# A minibinder against a Halobacteriales acyl-CoA thioesterase

The target was an acyl-CoA thioesterase from Halobacteriales, a type of enzyme that hydrolyses acyl-CoA thioesters. All structures and binding outcomes here were computed, not measured.

Target sequence: MPTLLDSKAESRRLVLPAQANAIRTAHGGNVLKWMEQTGSMSAMHFCSGEVITAGFDRSRFHNPIPEGDIALIDAYVYEVGTSSMTIRVRCFHENHKTGERSLTSDAKMVSVAVDEDGQSVDVPDLSVETEAGKRLQDEALNAEN

Starting binder, 63 residues: MEYLFTFEKDNKIYKIYRAGRYDGNELFRADIFLVSEPDDVLSFFHFVIIDGKVKRLVPNGLE

Predicted complex (target, then binder):
Amino acid sequence: MPTLLDSKAESRRLVLPAQANAIRTAHGGNVLKWMEQTGSMSAMHFCSGEVITAGFDRSRFHNPIPEGDIALIDAYVYEVGTSSMTIRVRCFHENHKTGERSLTSDAKMVSVAVDEDGQSVDVPDLSVETEAGKRLQDEALNAEN
Amino acid sequence: MEYLFTFEKDNKIYKIYRAGRYDGNELFRADIFLVSEPDDVLSFFHFVIIDGKVKRLVPNGLE
Repeated sequence: MPTLLDSKAESRRLVLPAQANAIRTAHGGNVLKWMEQTGSMSAMHFCSGEVITAGFDRSRFHNPIPEGDIALIDAYVYEVGTSSMTIRVRCFHENHKTGERSLTSDAKMVSVAVDEDGQSVDVPDLSVETEAGKRLQDEALNAEN
Repeated sequence: MEYLFTFEKDNKIYKIYRAGRYDGNELFRADIFLVSEPDDVLSFFHFVIIDGKVKRLVPNGLE
């Protein structure tokens, strides 16, 4: 049984000029794309297969990421249904000089496992055996509010 | 994905796309934006149409 911790995925993106808006911060559409991609990586690792995103709801913290700084994104599966996985996806602003991080977005993403014909397939049960895993799961459940 | 149409409701903009197939049904996607931030997608979901009714993909199947 895959665990919550086994599903962890992470990515880092340097915000380039082409990815920034007119005020030199990361364009929201790019941040969402990066968050969805990292969340999908977490889901694909969990189910060892292909997925589609059933839905994505982002909370906003109004902390833009400046051009030249880093978007740090992490994701993990914290609930499962029959064919579905519920994923917490977070985006942090990481200062490129100091490494200091602040949360810029926290999202709930739902993915459905599918075969090559787009038919839903069953996913493994989620195991949350460690205190670290339980803490992360509890945090994700509380963040849904 | 193939863009279909856009509409506004309750200060949100919905952009609708044809997105493939799911469980034998044509799959659609709705991207949702705040009217005040039309370039910054707020959320999205996928849905199918069964018997003329919109059914959203949710963790327990379709609603």

The target's site comprised a mostly strand-like stretch from I52 to R58, neighbouring strand residues such as S84, V110, V112 and V114, helical residues including L32 and E36, and the D117–S120 loop. Each trial modified the template, meaning the best binder so far. The first template had no reliably predicted placement on the target.

## The binder's loops and nearby strands

Trial 1 changed the binder's D to E at position 23 and D to I at 39, leaving predicted binding essentially unaffected. Neither loop change yielded a credible complex, and the template stayed.

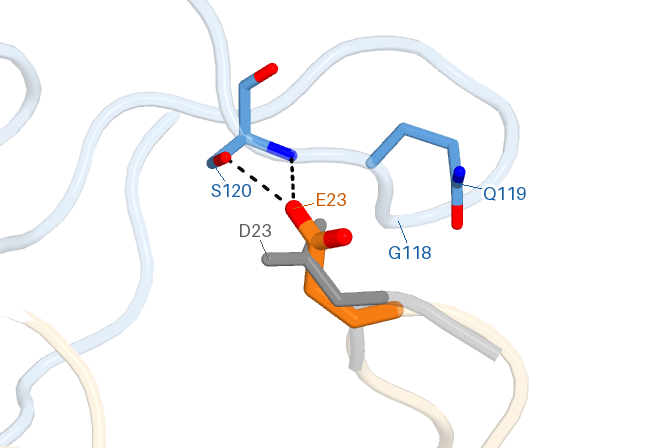
D to E at position 23 with target G118, Q119 and S120, showing the old side chain in gray, the new in orange and target residues in blue. In every panel, a dashed line is a polar contact in that particular model; the text counts only contacts that most of the models share.

Trial 2 changed F to D at position 5, E to D at 37, H to Y at 46 and P to A at 59, which left predicted affinity about as it was. The binder still lacked a defined placement, so these changes were dropped.

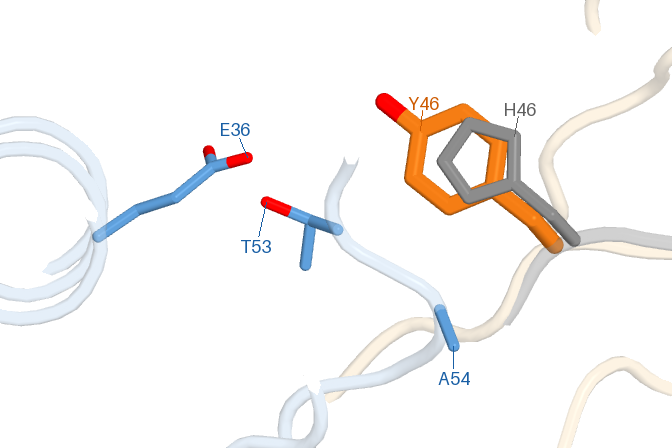
H to Y at position 46, with target E36, T53 and A54.

With L to F at position 27 and E to L at 37, trial 3 had lower predicted affinity than the template. It added hydrophobic bulk to a strand and a loop, but no dependable contacts explained the decline.

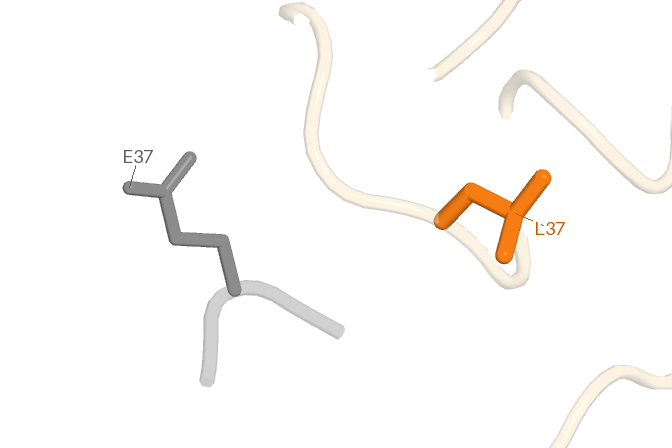
E to L at position 37, with the old binder laid onto the new pose and no target residue close enough to draw.

After L to W at position 34 and D to H at 40, in trial 4, predicted affinity stood below the template's. The placement of these strand and loop residues remained uncertain, as did the cause.

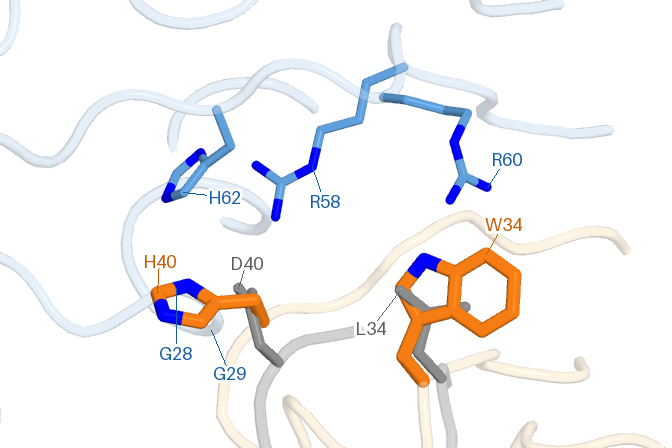
D to H at position 40 and L to W at 34, with target G28, G29, R58, R60 and H62.

In trial 5, D to N at position 23 and V to G at 58 tightened predicted binding, giving a new template with a defined placement. The binder's N23 made a backbone-to-backbone hydrogen bond with target G118 and bonded to both the backbone and side chain of target S120. The binder's G58 only grazed target A54, S84 and V110. An amide can donate hydrogen bonds where a carboxylate cannot, which may have suited this loop, though neither change was tested alone.

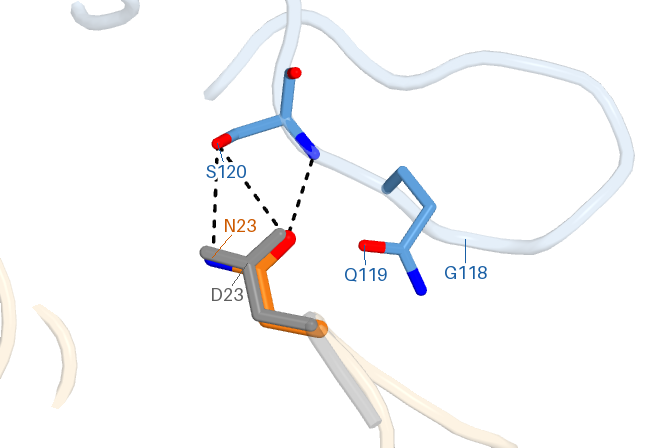
D to N at position 23, with target G118, Q119 and S120.

## The fourth strand and its flanks

In trial 6, S to A at position 43 and G to L at 58 made a poorer predicted binder. The binder's A43 rested against target D57 as serine had, while its L58 lost glycine's light contacts. The loop may have needed glycine's small size or flexibility, although the lost serine hydroxyl could also have mattered.

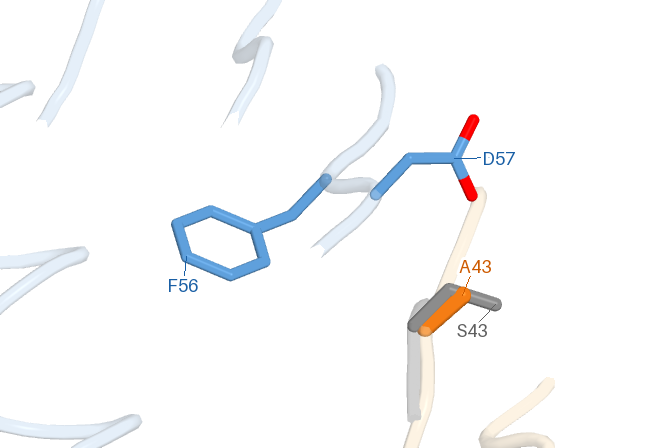
S to A at position 43, with target F56 and D57.

Trial 7 changed N to S at position 23, L to I at 42, S to D at 43 and F to L at 44, and predicted binding was far poorer. No reliable placement survived. In the template, the binder's F44 had packed against target L32, E36, T53 and F56 and paired with the F56 backbone. Shrinking it, shortening the binder's N23 or putting an acid beside target D57 could each have contributed.

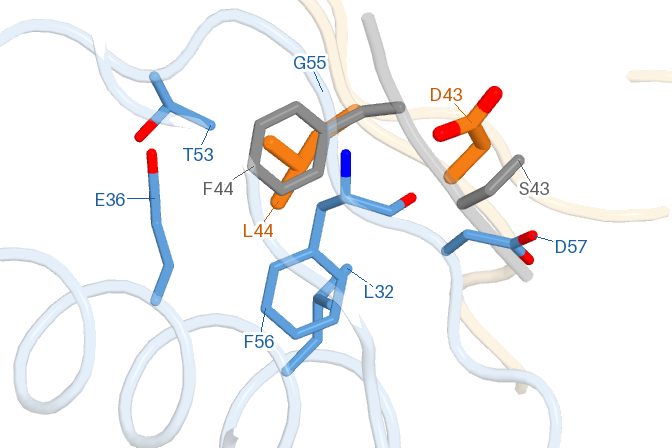
F to L at position 44 and S to D at 43, with target L32, E36, T53, G55, F56 and D57.

Trial 8, V to M at position 41 and L to Q at 42, improved predicted affinity and became the template. The binder's M41 retained valine's packing on target L32 and its backbone hydrogen bond to target R58. Its Q42 brushed target L32 and F56 as well as R58, which leucine had already grazed. A salt bridge from binder R29 to target E36 disappeared, so the contacts did not clearly explain the gain.

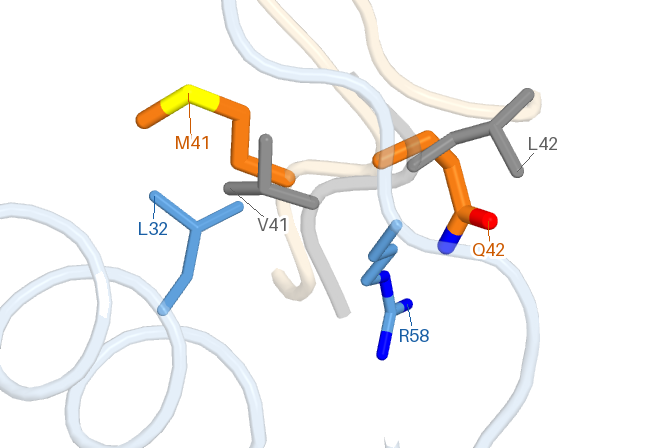
V to M at position 41 and L to Q at 42, with target L32 and R58.

Trial 9 combined L to V at position 27, E to M at 37, F to Y at 44 and F to L at 45, and its predicted affinity was far lower. The binder's Y44 gained a hydrogen bond to target E36, and its H46 one to the target A54 backbone. However, Y44 no longer packed on target L32, and binder V27 lost leucine's slight contact with target I52. Positions 37 and 45 made only glancing contacts. The new hydrogen bonds may not have repaid the lost nonpolar packing.

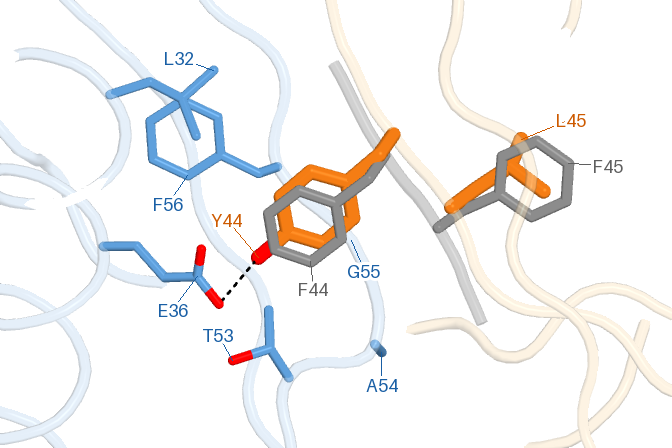
F to Y at position 44 and F to L at 45, with target L32, E36, T53, A54, G55 and F56.

After D to N at position 40 and L to I at 57, in trial 10, predicted affinity fell below the template's. The binder's loop residue 40 traded packing on target G28 for a hydrogen bond to target R58, while binder residue 57 still packed on target A54. Losing a negative charge near that arginine, or altering the leucine's shape, could have been responsible.

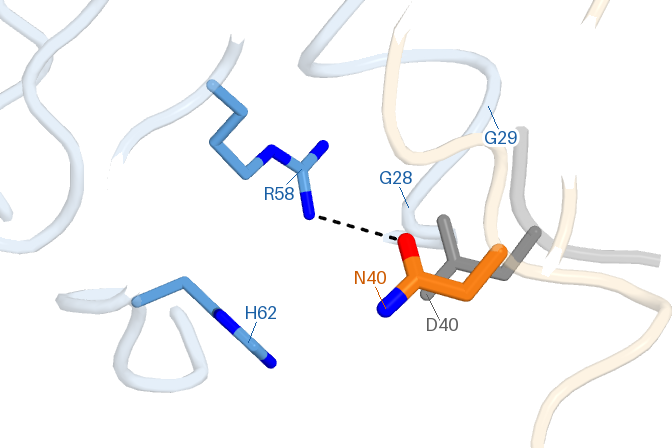
D to N at position 40, with target G28, G29, R58 and H62.

## Across the target's sheet

Trial 11 changed F to K at position 5, Y to F at 22, E to D at 37 and P to R at 59. Predicted binding tightened greatly, and all four entered the template.

Binder positions 5 and 37 made no lasting target contact. The binder's F22 kept tyrosine's packing on target V112, V114 and S120 but lost I52; shedding the hydroxyl may have suited this largely nonpolar patch. The binder's R59 retained proline's backbone hydrogen bond to target S84, but lost packing on V110 and approached the like-charged K108. Elsewhere, binder D40 bonded to the target G29 backbone, binder F44 packed on target G55, and binder H46 on target I52, while binder M41 left target L32. This suggested a resettled interface, with no single change clearly responsible.

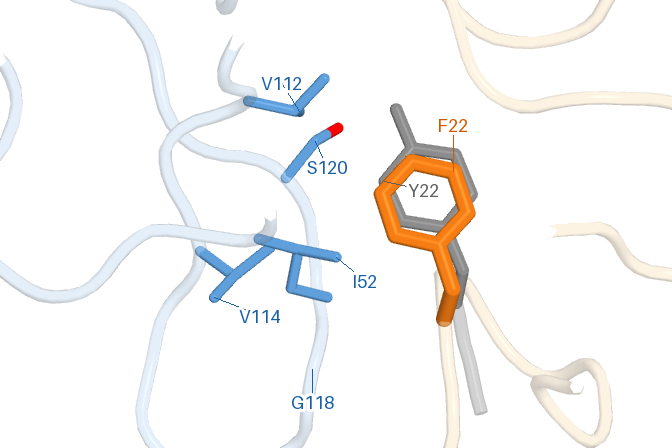
Y to F at position 22, with target I52, V112, V114, G118 and S120.

In trial 12, L to K at position 27 and S to D at 43 made a far poorer predicted binder, without a dependable placement. The binder's L27 had packed on target I52, and its S43 on target D57. A charge against a hydrophobe and an acid beside an acid were both plausible causes, the latter echoing trial 7.

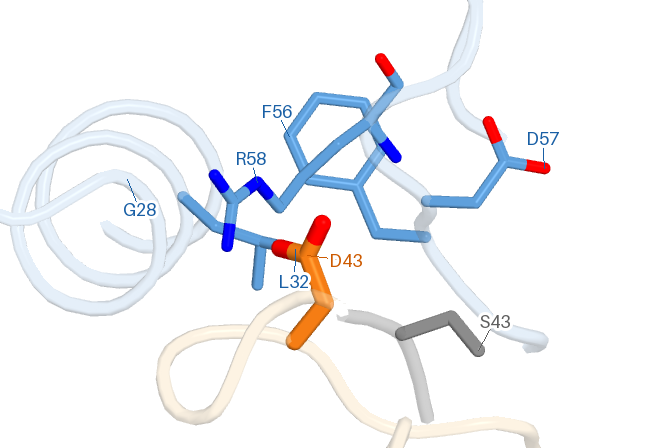
S to D at position 43, laid onto the earlier design's pose, with target G28, L32, F56, D57 and R58.

Trial 13 changed G to S at position 24, L to V at 27, M to K at 41 and F to W at 44, and predicted binding was much poorer. The complex again became uncertain. Tryptophan may have overfilled the space around binder F44, or valine fallen short of target I52. The loop changes, near target Q119 and R58, could not be excluded.

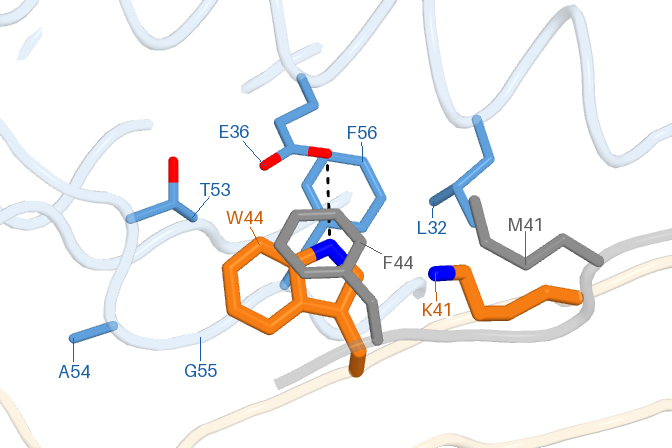
F to W at position 44 and M to K at 41, with target L32, E36, T53, A54, G55 and F56.

Trial 14, L to I at position 57 and R to N at 59, sharply weakened predicted affinity. The binder's I57 kept contact with target A54 but lost I52. Its N59 merely brushed target V110, losing the backbone bond to S84. These losses apparently outweighed any relief from repulsion by target K108.

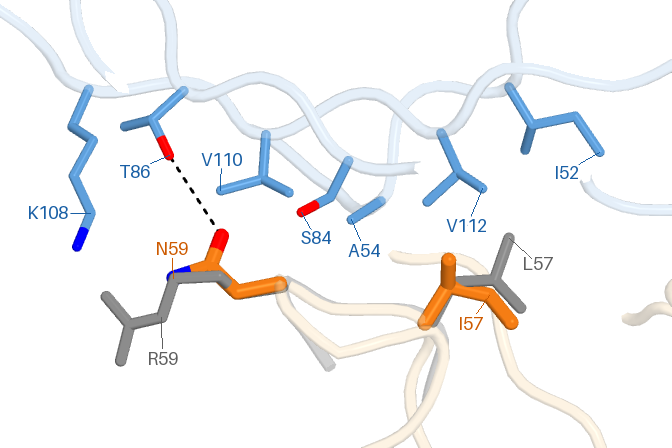
R to N at position 59 and L to I at 57, with target I52, A54, S84, T86, K108, V110 and V112.

Trial 15 changed F to L at position 22, M to L at 41, Q to F at 42 and R to A at 59, giving lower predicted affinity. Binder positions 41 and 42 kept their backbone bonds to target R58, and binder A59 kept the bond to target S84 while packing on V110. The binder's L22, however, lost target V112 and only skimmed the surrounding residues, a possible cause.

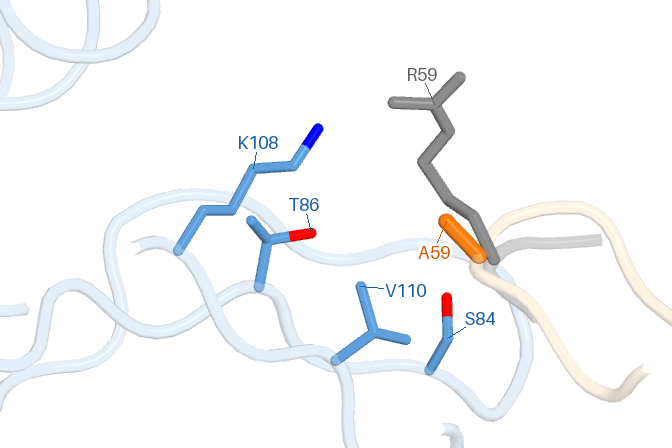
R to A at position 59, with target S84, T86, K108 and V110.

With only F to L at position 22 and Q to F at 42, in trial 16, predicted affinity also stood below the template's. The binder's F42 preserved its contacts with target R58 and added packing on target S59, while its L22 again made only light contact. Losing the ring at 22 seemed the likelier cause, though the two changes were never separated.

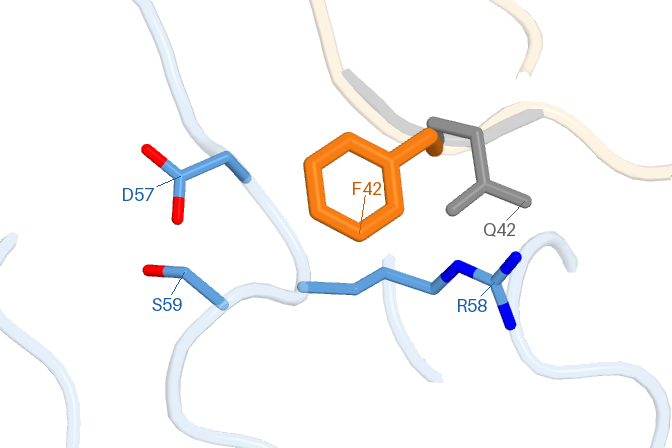
Q to F at position 42, with target D57, R58 and S59.

## What the target wants

The best design was the trial 11 template, which carried the changes from trials 5, 8 and 11 and was predicted to bind far better than the start.

Final binder: MEYLKTFEKDNKIYKIYRAGRFNGNELFRADIFLVSDPDDMQSFFHFVIIDGKVKRLGRNGLE

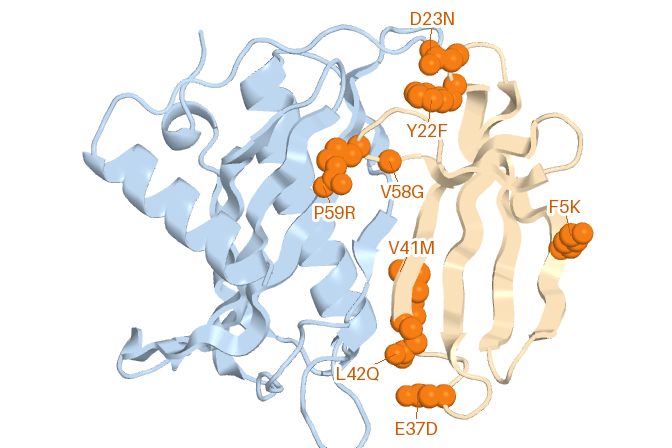
The final complex, with the target pale blue, the binder pale orange and side chains that differ from the start as orange spheres.

The predictions favored a binder strand paired along the target's own, with backbone hydrogen bonds joining binder Q42, F44 and H46 to target R58, F56 and A54. Around it, they favored binder phenylalanines at 44, against target L32 and F56, and at 22, against target V112 and V114, with leucines at 27 and 57 covering target I52.

On the polar side, they favored the binder's amide at 23 for target G118 and S120, an acid at 40 forming a salt bridge with target R58, and serine at 43 beside target D57. They also favored glycine at binder position 58 and a backbone at 59 able to reach target S84.

Variants were predicted to fare worse when they carried an acid at binder position 43, replaced F44 or L27, or used isoleucine at 57 or leucine at 22. Since changes always came in groups, each of these preferences remained an inference.